Client: My target is a STAS/SEC14 domain-containing protein: MPAAQDQPSFHFDVDVDLGVLCVTLRGFWTLETVERYTAALLAHAAVRASDPPLQGVLTDLRAAHLHRATVERALAEFHRRHAPRIARLAVVVRSSLEAEQAFRISVAEETRSFATVEAALQWLA

My starting binder is this nanobody: QVQLVETGGGSVQAGDSLTLSCAASERLDSLFRIGWYRQVPGKEREPVAALTIVVDKTNYADSVEGRFTISRDNAKNTMYLRMSSLKPEDTAVYYCAAKELFLGSSEYDYWGQGTQVTVSS

Predicted complex (target, then binder):
């Protein structure tokens, strides 16, 4: 079994005080992981249909491996078809390679990369 | 482990002011968020005020906005809830709460034991 931090997973929830959807991705993703993640996001959006619109999204990628091209394309396609209109997406990354991949996946009006969650939150506030 | 202790509750008349204090066993500026909740018997605990430390942002429940102010004194490791223009509807047990780390949720990790505020007509 790979180490727990290398197994593909995700977690997300809304910080209602900030109006931010907070997403953490982990491990080396597969198309199966994308299917579970996107299904969970759609279900979450349905539950939130009556809630106020989110101000932005923070995605923490520091525990995820750079995605394979097939995974990148699947995530980009999902966001193009299903993402709500989002003014700001902050991505927290370890390197410029992860940032460049996140920019290719993003459909937000503004996307910026940060080394820390604190800096990302300060920009989103 | 953060320990939180509320003080300052009591009985007051409608229109009065009251300030609650919450002493923390850890530095406030090392926490992600501090806040106040209240609970009326038979009802769920509800948020009153929050302060997200890293961005210095306050949030208030609609029912208390303009009347209540959350604040802190880092030197004393104490947060406050200043309540003015109190109404009988503000009668509740008030809890302070703290969230140590950003984990992408709104849940608080640590809670005080609560202090009663009673507002008479």
């Amino acid at each position: 079994m790979p180490a727990a931090q290398d197994q593909p997973s995700f977690h997300f929830d809304v910080d209602v005080d900030l109006g931010v959807l907070c997403v953490t991705l982990r491990g080396f993703w597969t198309l199966e992981t994308v299917e579970r993640y996107t299904a969970a996001l759609l279900a979450h959006a349905a539950v939130r249909a009556s809630d106020p619109p989110l101000q932005g999204v923070l995605t923490d990628l520091r525990a995820a491996h750079l995605h394979r091209a097939t995974v990148e394309r699947a995530l980009a396609e999902f966001h193009r078809r299903h993402a709500p209109r989002i003014a700001r997406l902050a991505v927290v990354v370890r390197s410029s390679l992860e940032a460049e991949q996140a920019f290719r996946i993003s459909v937000a009006e503004e996307t910026r990369s940060f080394a820390t969650v604190e800096a990302a939150l300060q920009w989103l506030a | 482990q953060v320990q939180l202790v509320e003080t300052g509750g009591g009985s007051v008349q409608a229109g009065d002011s009251l300030t609650l204090s919450c002493a923390a066993s850890e530095r406030l500026d090392s926490l992600f968020r501090i806040g106040w909740y209240r609970q009326v018997p038979g009802k769920e605990r509800e948020p009153v005020a929050a302060l997200t430390i890293v961005v210095d942002k306050t949030n208030y429940a609609d029912s208390v906005e303009g009347r209540f102010t959350i604040s802190r004194d880092n030197a004393k490791n104490t947060m406050y809830l200043r309540m003015s223009s109190l109404k009988p509807e503000d009668t509740a047990v008030y809890y302070c709460a703290a969230k140590e780390l950003f984990l992408g949720s709104s849940e608080y990790d640590y809670w005080g034991q609560g202090t009663q505020v009673t507002v008479s007509s």

Where is the site?

Consultant: The modelled site spans target strand residues including His11, Asp13, Asp15, Cys22 and Leu58, loop residues Asp17 and Leu18, and a helix bearing Val117, Glu118, Leu121 and Gln122. Numbering is sequential along each chain, with no antibody scheme. All structures and binding effects here come from computation, not measurement.

Client: Before I order K57G+F102W, does it hurt binding?

Consultant: Yes, predicted binding suffers. Neither this mutant nor the start docks convincingly, so contacts cannot explain why.

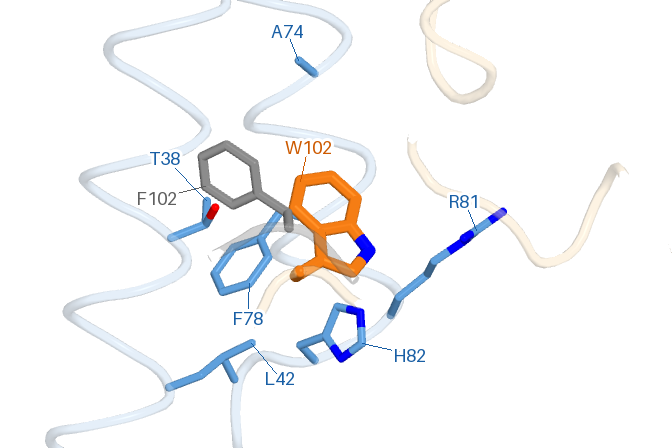
F102W near target Leu42, Phe78 and His82, with the old binder overlaid on the new pose, the old side chain gray, the new orange and target residues blue. These views use one predicted model apiece and draw its polar contacts as dashes; the text follows the consensus of the predictions, so the two can differ.

Client: Does V54H reduce affinity?

Consultant: Yes, it reduces predicted affinity. This CDR2 mutant also lacks a reliable pose to interpret.

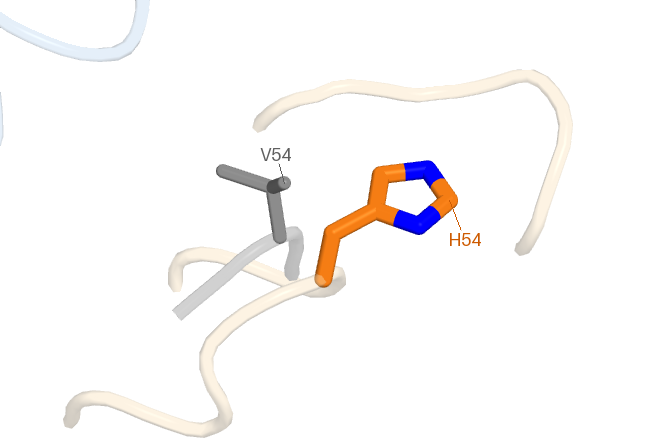
V54H, with the old binder overlaid on the new pose and no target residue close enough to draw.

Client: With V55T+N59H+F102M, would binding get stronger?

Consultant: No, it is expected to weaken, again without a dependable pose. The start remains the working design.

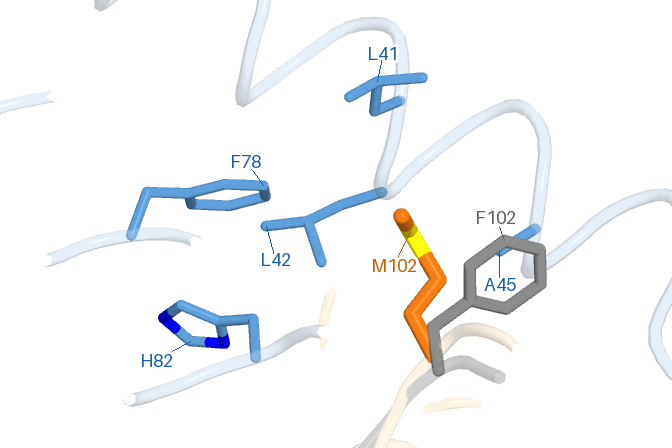
F102M near target Leu41, Leu42 and Phe78, with the old binder overlaid on the new pose.

Client: Is F102M alone favourable or unfavourable?

Consultant: Favourable, as modelled, and it becomes the working design. Met102, in the binder's CDR3, makes no consistent contact that explains the gain. By inference, V55T, N59H or both held back the previous mutant.

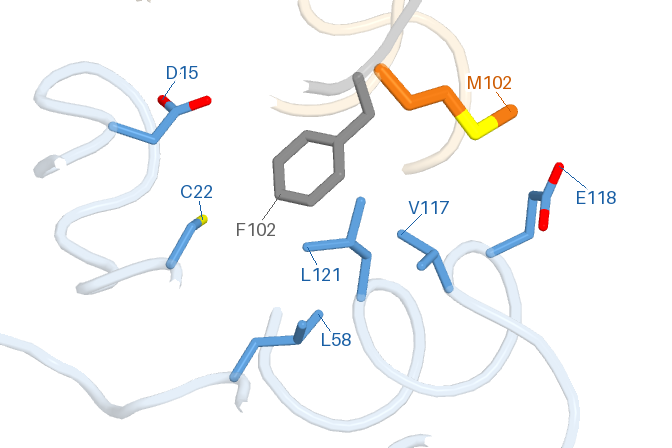
F102M with target Asp15, Cys22, Leu58 and Val117.

Client: Is E100K+M102W a stronger or weaker binder than the working design?

Consultant: A stronger one in prediction, so both substitutions stay. Unlike methionine, binder Trp102 settles against target Asp15, Cys22, Leu58, Val117 and Leu121, and hydrogen-bonds to Asp15. Binder Ser106 adds hydrogen bonds to target Asp15 and the Val16 backbone. The broad ring plausibly suits this mostly hydrophobic patch. Binder position 100 has no lasting contact before or after, but its charge reversal may contribute.

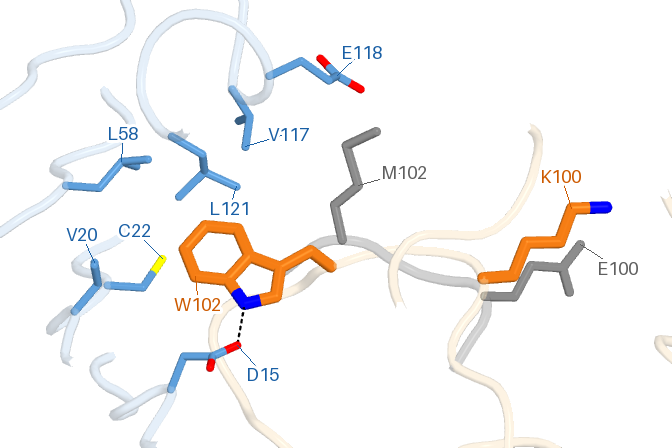
E100K+M102W with target Asp15, Cys22, Leu58 and Leu121.

Client: Before R33Y goes on the order sheet, does it hurt binding?

Consultant: Yes, computed binding suffers badly. Arg33, in the binder's CDR1, forms salt bridges with target Asp15 and Asp17. Neutral tyrosine cannot, and the mutant has no reliable pose, suggesting that this acidic pair needs a positive partner.

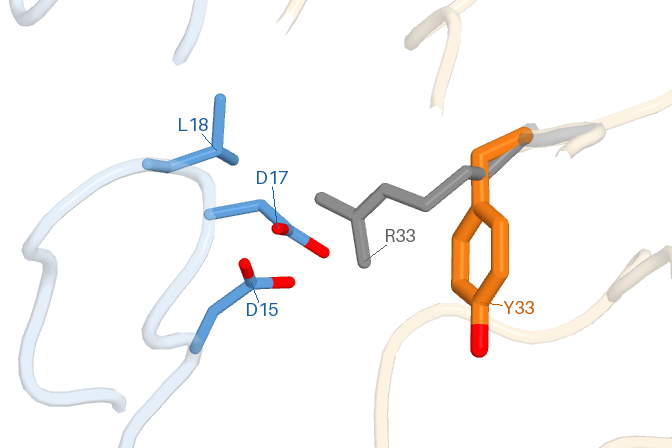
R33Y overlaid on the earlier pose, with target Asp15, Asp17 and Leu18.

Client: Does F32Y+R33K+Y108K reduce affinity?

Consultant: No, it raises predicted affinity, and all three carry forward. Binder Lys33 preserves both salt bridges. Tyr32 keeps phenylalanine's contact with target Leu121 and adds a hydrogen bond to Asp15, as its hydroxyl allows. Binder Lys108 gives up tyrosine's faint contact with target Asp17.

The pose also shifts. Binder Trp102 reaches target Asp60 but loses Leu121 and its Asp15 hydrogen bond. Binder Val54 meets target Leu121, and binder Leu103's backbone bonds to target His11. No single substitution can take the credit.

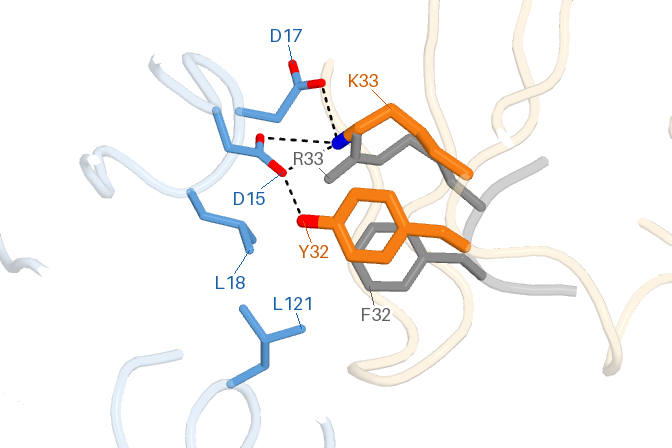
F32Y+R33K with target Asp15, Asp17, Leu18 and Leu121.

Client: If the binder carried N59R+L103F+S105R, would binding strengthen?

Consultant: No, it is predicted to weaken sharply. Binder Arg59 loses asparagine's hydrogen bond to the target's Asp17 backbone. Where binder Leu103 lies against target Asp13, Asp15 and Cys22, phenylalanine only grazes His11. Backbone hydrogen bonds from binder positions 103 to 105 to target His11 and Thr24 disappear. The bulkier residues may not fit against the strands.

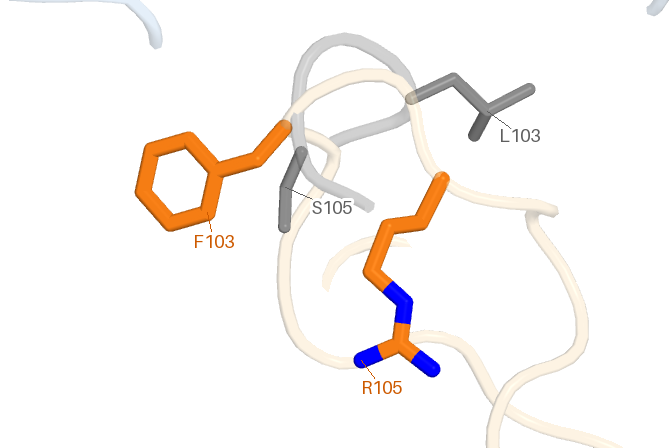
L103F+S105R, with the old binder overlaid on the new pose and no target residue close enough to draw.

Client: Is L103P+G104R favourable or unfavourable?

Consultant: Neither; it looks neutral in the model, so the working design stands. Binder Pro103 touches target Asp13, Cys22 and Val117, and Arg104 merely brushes Asp13; these positions lose their backbone bonds to target His11 and Thr24. Binder Trp102 loses much of its packing, while Val55 and Lys57 gain contact with target Leu18, perhaps compensating.

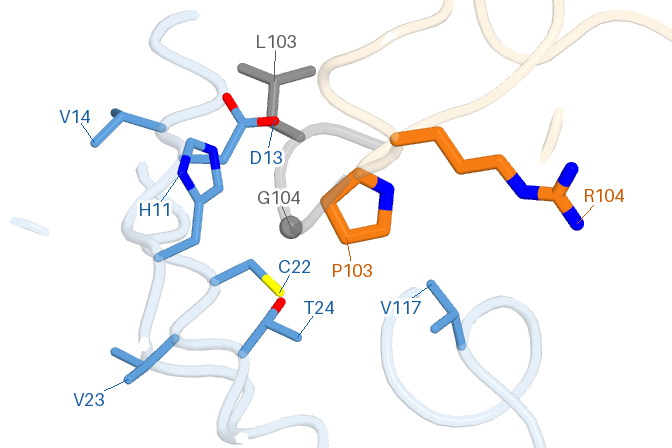
L103P+G104R with target His11, Asp13, Cys22 and Thr24.

Client: Which describes V54T+L101T, stronger or weaker?

Consultant: Stronger, by prediction, and both are kept. Binder Thr54 rests against target Glu118 and Leu121 just as valine does, and binder position 101 makes no stable contact either way. Threonine's hydroxyl may suit the partly polar helix surface, but the contacts do not explain the gain.

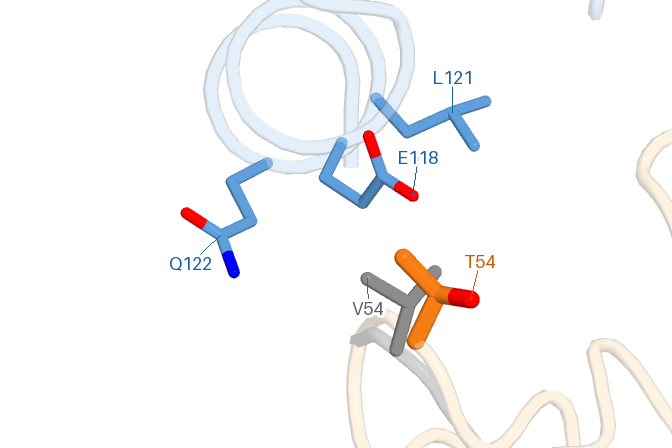
V54T with target Glu118, Leu121 and Gln122.

Client: Before I order W102F, does it hurt binding?

Consultant: Yes, modelled binding suffers. The smaller ring keeps target Cys22 and Val117 and picks up Leu121, but no longer reaches Leu58 or Asp60. Binder Leu103 and Gly104 also lose their backbone hydrogen bonds, so tryptophan probably helps seat the loop.

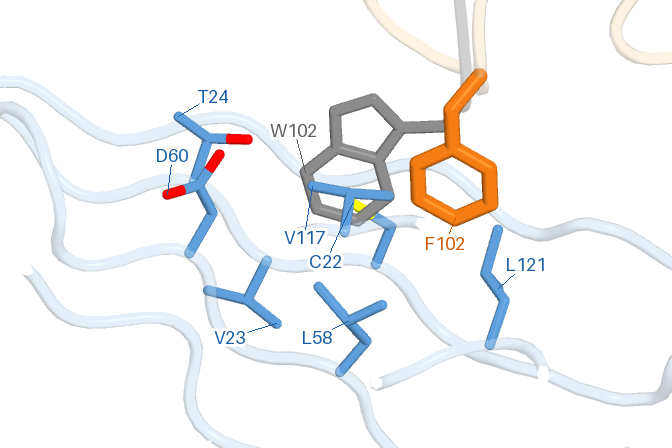
W102F with target Cys22, Leu58, Asp60 and Val117.

Client: Does T54H+N59R+S106Y reduce affinity?

Consultant: Yes, predicted affinity falls steeply. Binder His54 trades contact with target Leu121 for a backbone bond to Gln122. Binder Arg59 bonds to the backbone of target Val16 instead of Asp17. Binder Tyr106 touches target His11 as serine does, while binder Leu103 loses target Asp13. All three side chains grow, so crowding is plausible, but the blame cannot be divided.

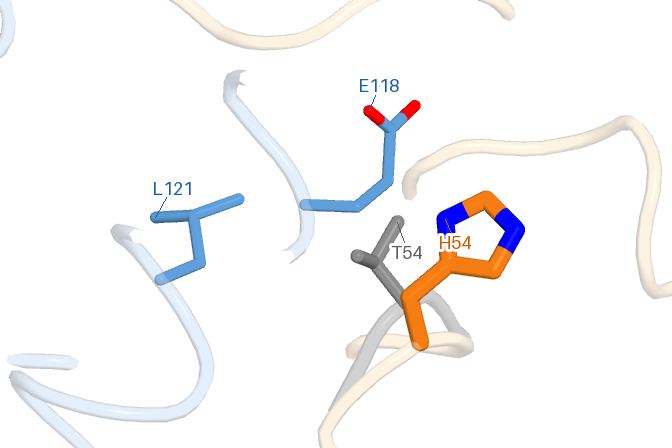
T54H with target Glu118 and Leu121.

Client: Would K33R+W102F make binding stronger?

Consultant: No, it is expected to be far weaker. Binder Arg33 retains both salt bridges, but Phe102 again misses target Leu58 and Asp60. Binder Thr54 loses target Leu121, and binder Leu103 loses His11 and Cys22. Since W102F alone costs less, lysine seems preferable at 33 in this setting.

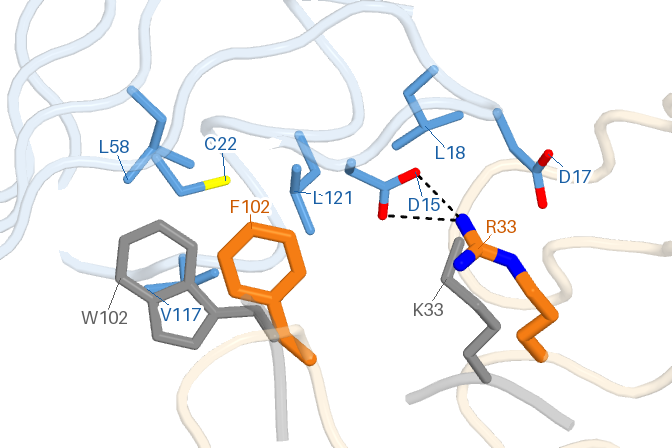
K33R+W102F with target Asp15, Asp17, Cys22 and Leu58.

Client: Is D29S+L103P+S105A favourable or unfavourable?

Consultant: Favourable in the predictions, and all three are adopted. Binder Pro103 keeps leucine's packing and backbone bond to target His11, this time with Gly104 beside it. Binder Ala105 loses serine's backbone bond and only skims target His11 and Thr24, and binder Thr52 loses target Leu18. Binder position 29 has no persistent contact either way. Proline may stiffen the loop usefully, but the contacts leave the improvement unexplained.

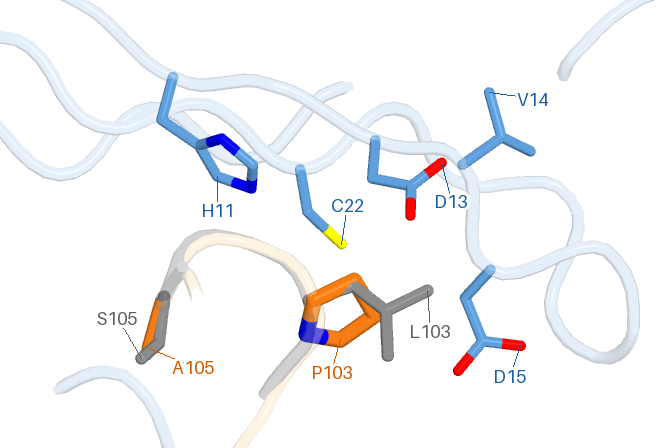
L103P+S105A with target His11, Asp13, Asp15 and Cys22.

Client: Is Y32I+P103K stronger or weaker than the working design?

Consultant: Much weaker, as computed, with no trustworthy pose. Isoleucine lacks the hydroxyl binder Tyr32 can offer target Asp15, and flexible lysine replaces compact proline against target Asp13, Asp15 and Cys22. Either could be responsible; nearby acids evidently do not guarantee that a positive charge helps.

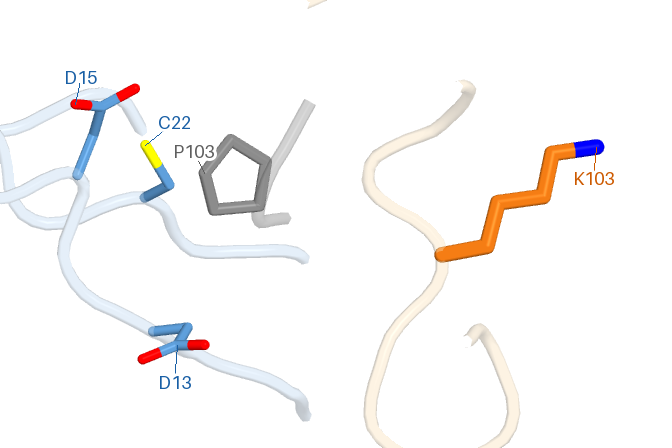
P103K overlaid on the earlier pose, with target Asp13, Asp15 and Cys22.

Client: Which design is best overall?

Consultant: The one carrying D29S+F32Y+R33K+V54T+E100K+L101T+F102W+L103P+S105A+Y108K, predicted to bind far better than the start, with a confidently modelled interface: QVQLVETGGGSVQAGDSLTLSCAASERLSSLYKIGWYRQVPGKEREPVAALTITVDKTNYADSVEGRFTISRDNAKNTMYLRMSSLKPEDTAVYYCAAKKTWPGASEKDYWGQGTQVTVSS

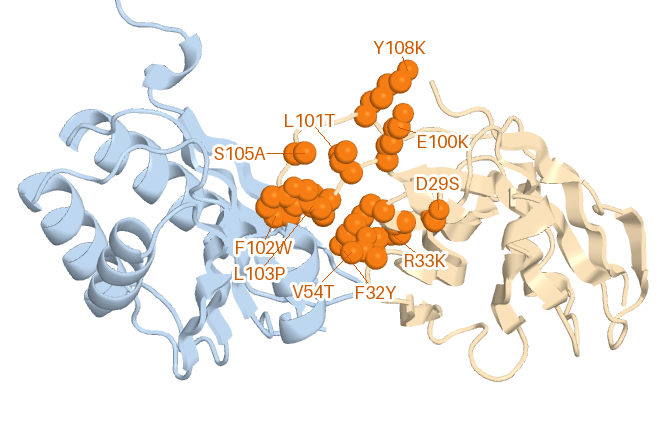
The final complex, target pale blue and binder pale orange, with side chains that differ from the start as orange spheres.

Client: What does this target want from a binder?

Consultant: In CDR1, the predictions favour a positive residue at 33, preferably lysine, for target Asp15 and Asp17, and tyrosine at 32 to span Asp15 and Leu121. In CDR2, they favour modest side chains, Thr54 and Val55, against the target helix, with binder Lys57 on target Leu18 and binder Asn59 bonding to the Asp17 backbone.

In CDR3, they favour tryptophan at 102 to cover target Cys22, Leu58, Asp60 and Val117, followed by compact Pro103 and Gly104, making backbone bonds with target His11 and Thr24. They disfavour tyrosine at 33 and a smaller ring at 102. Arginine at 59 and bulky residues at 103, 105 or 106 also look risky, though that evidence comes only from combined substitutions.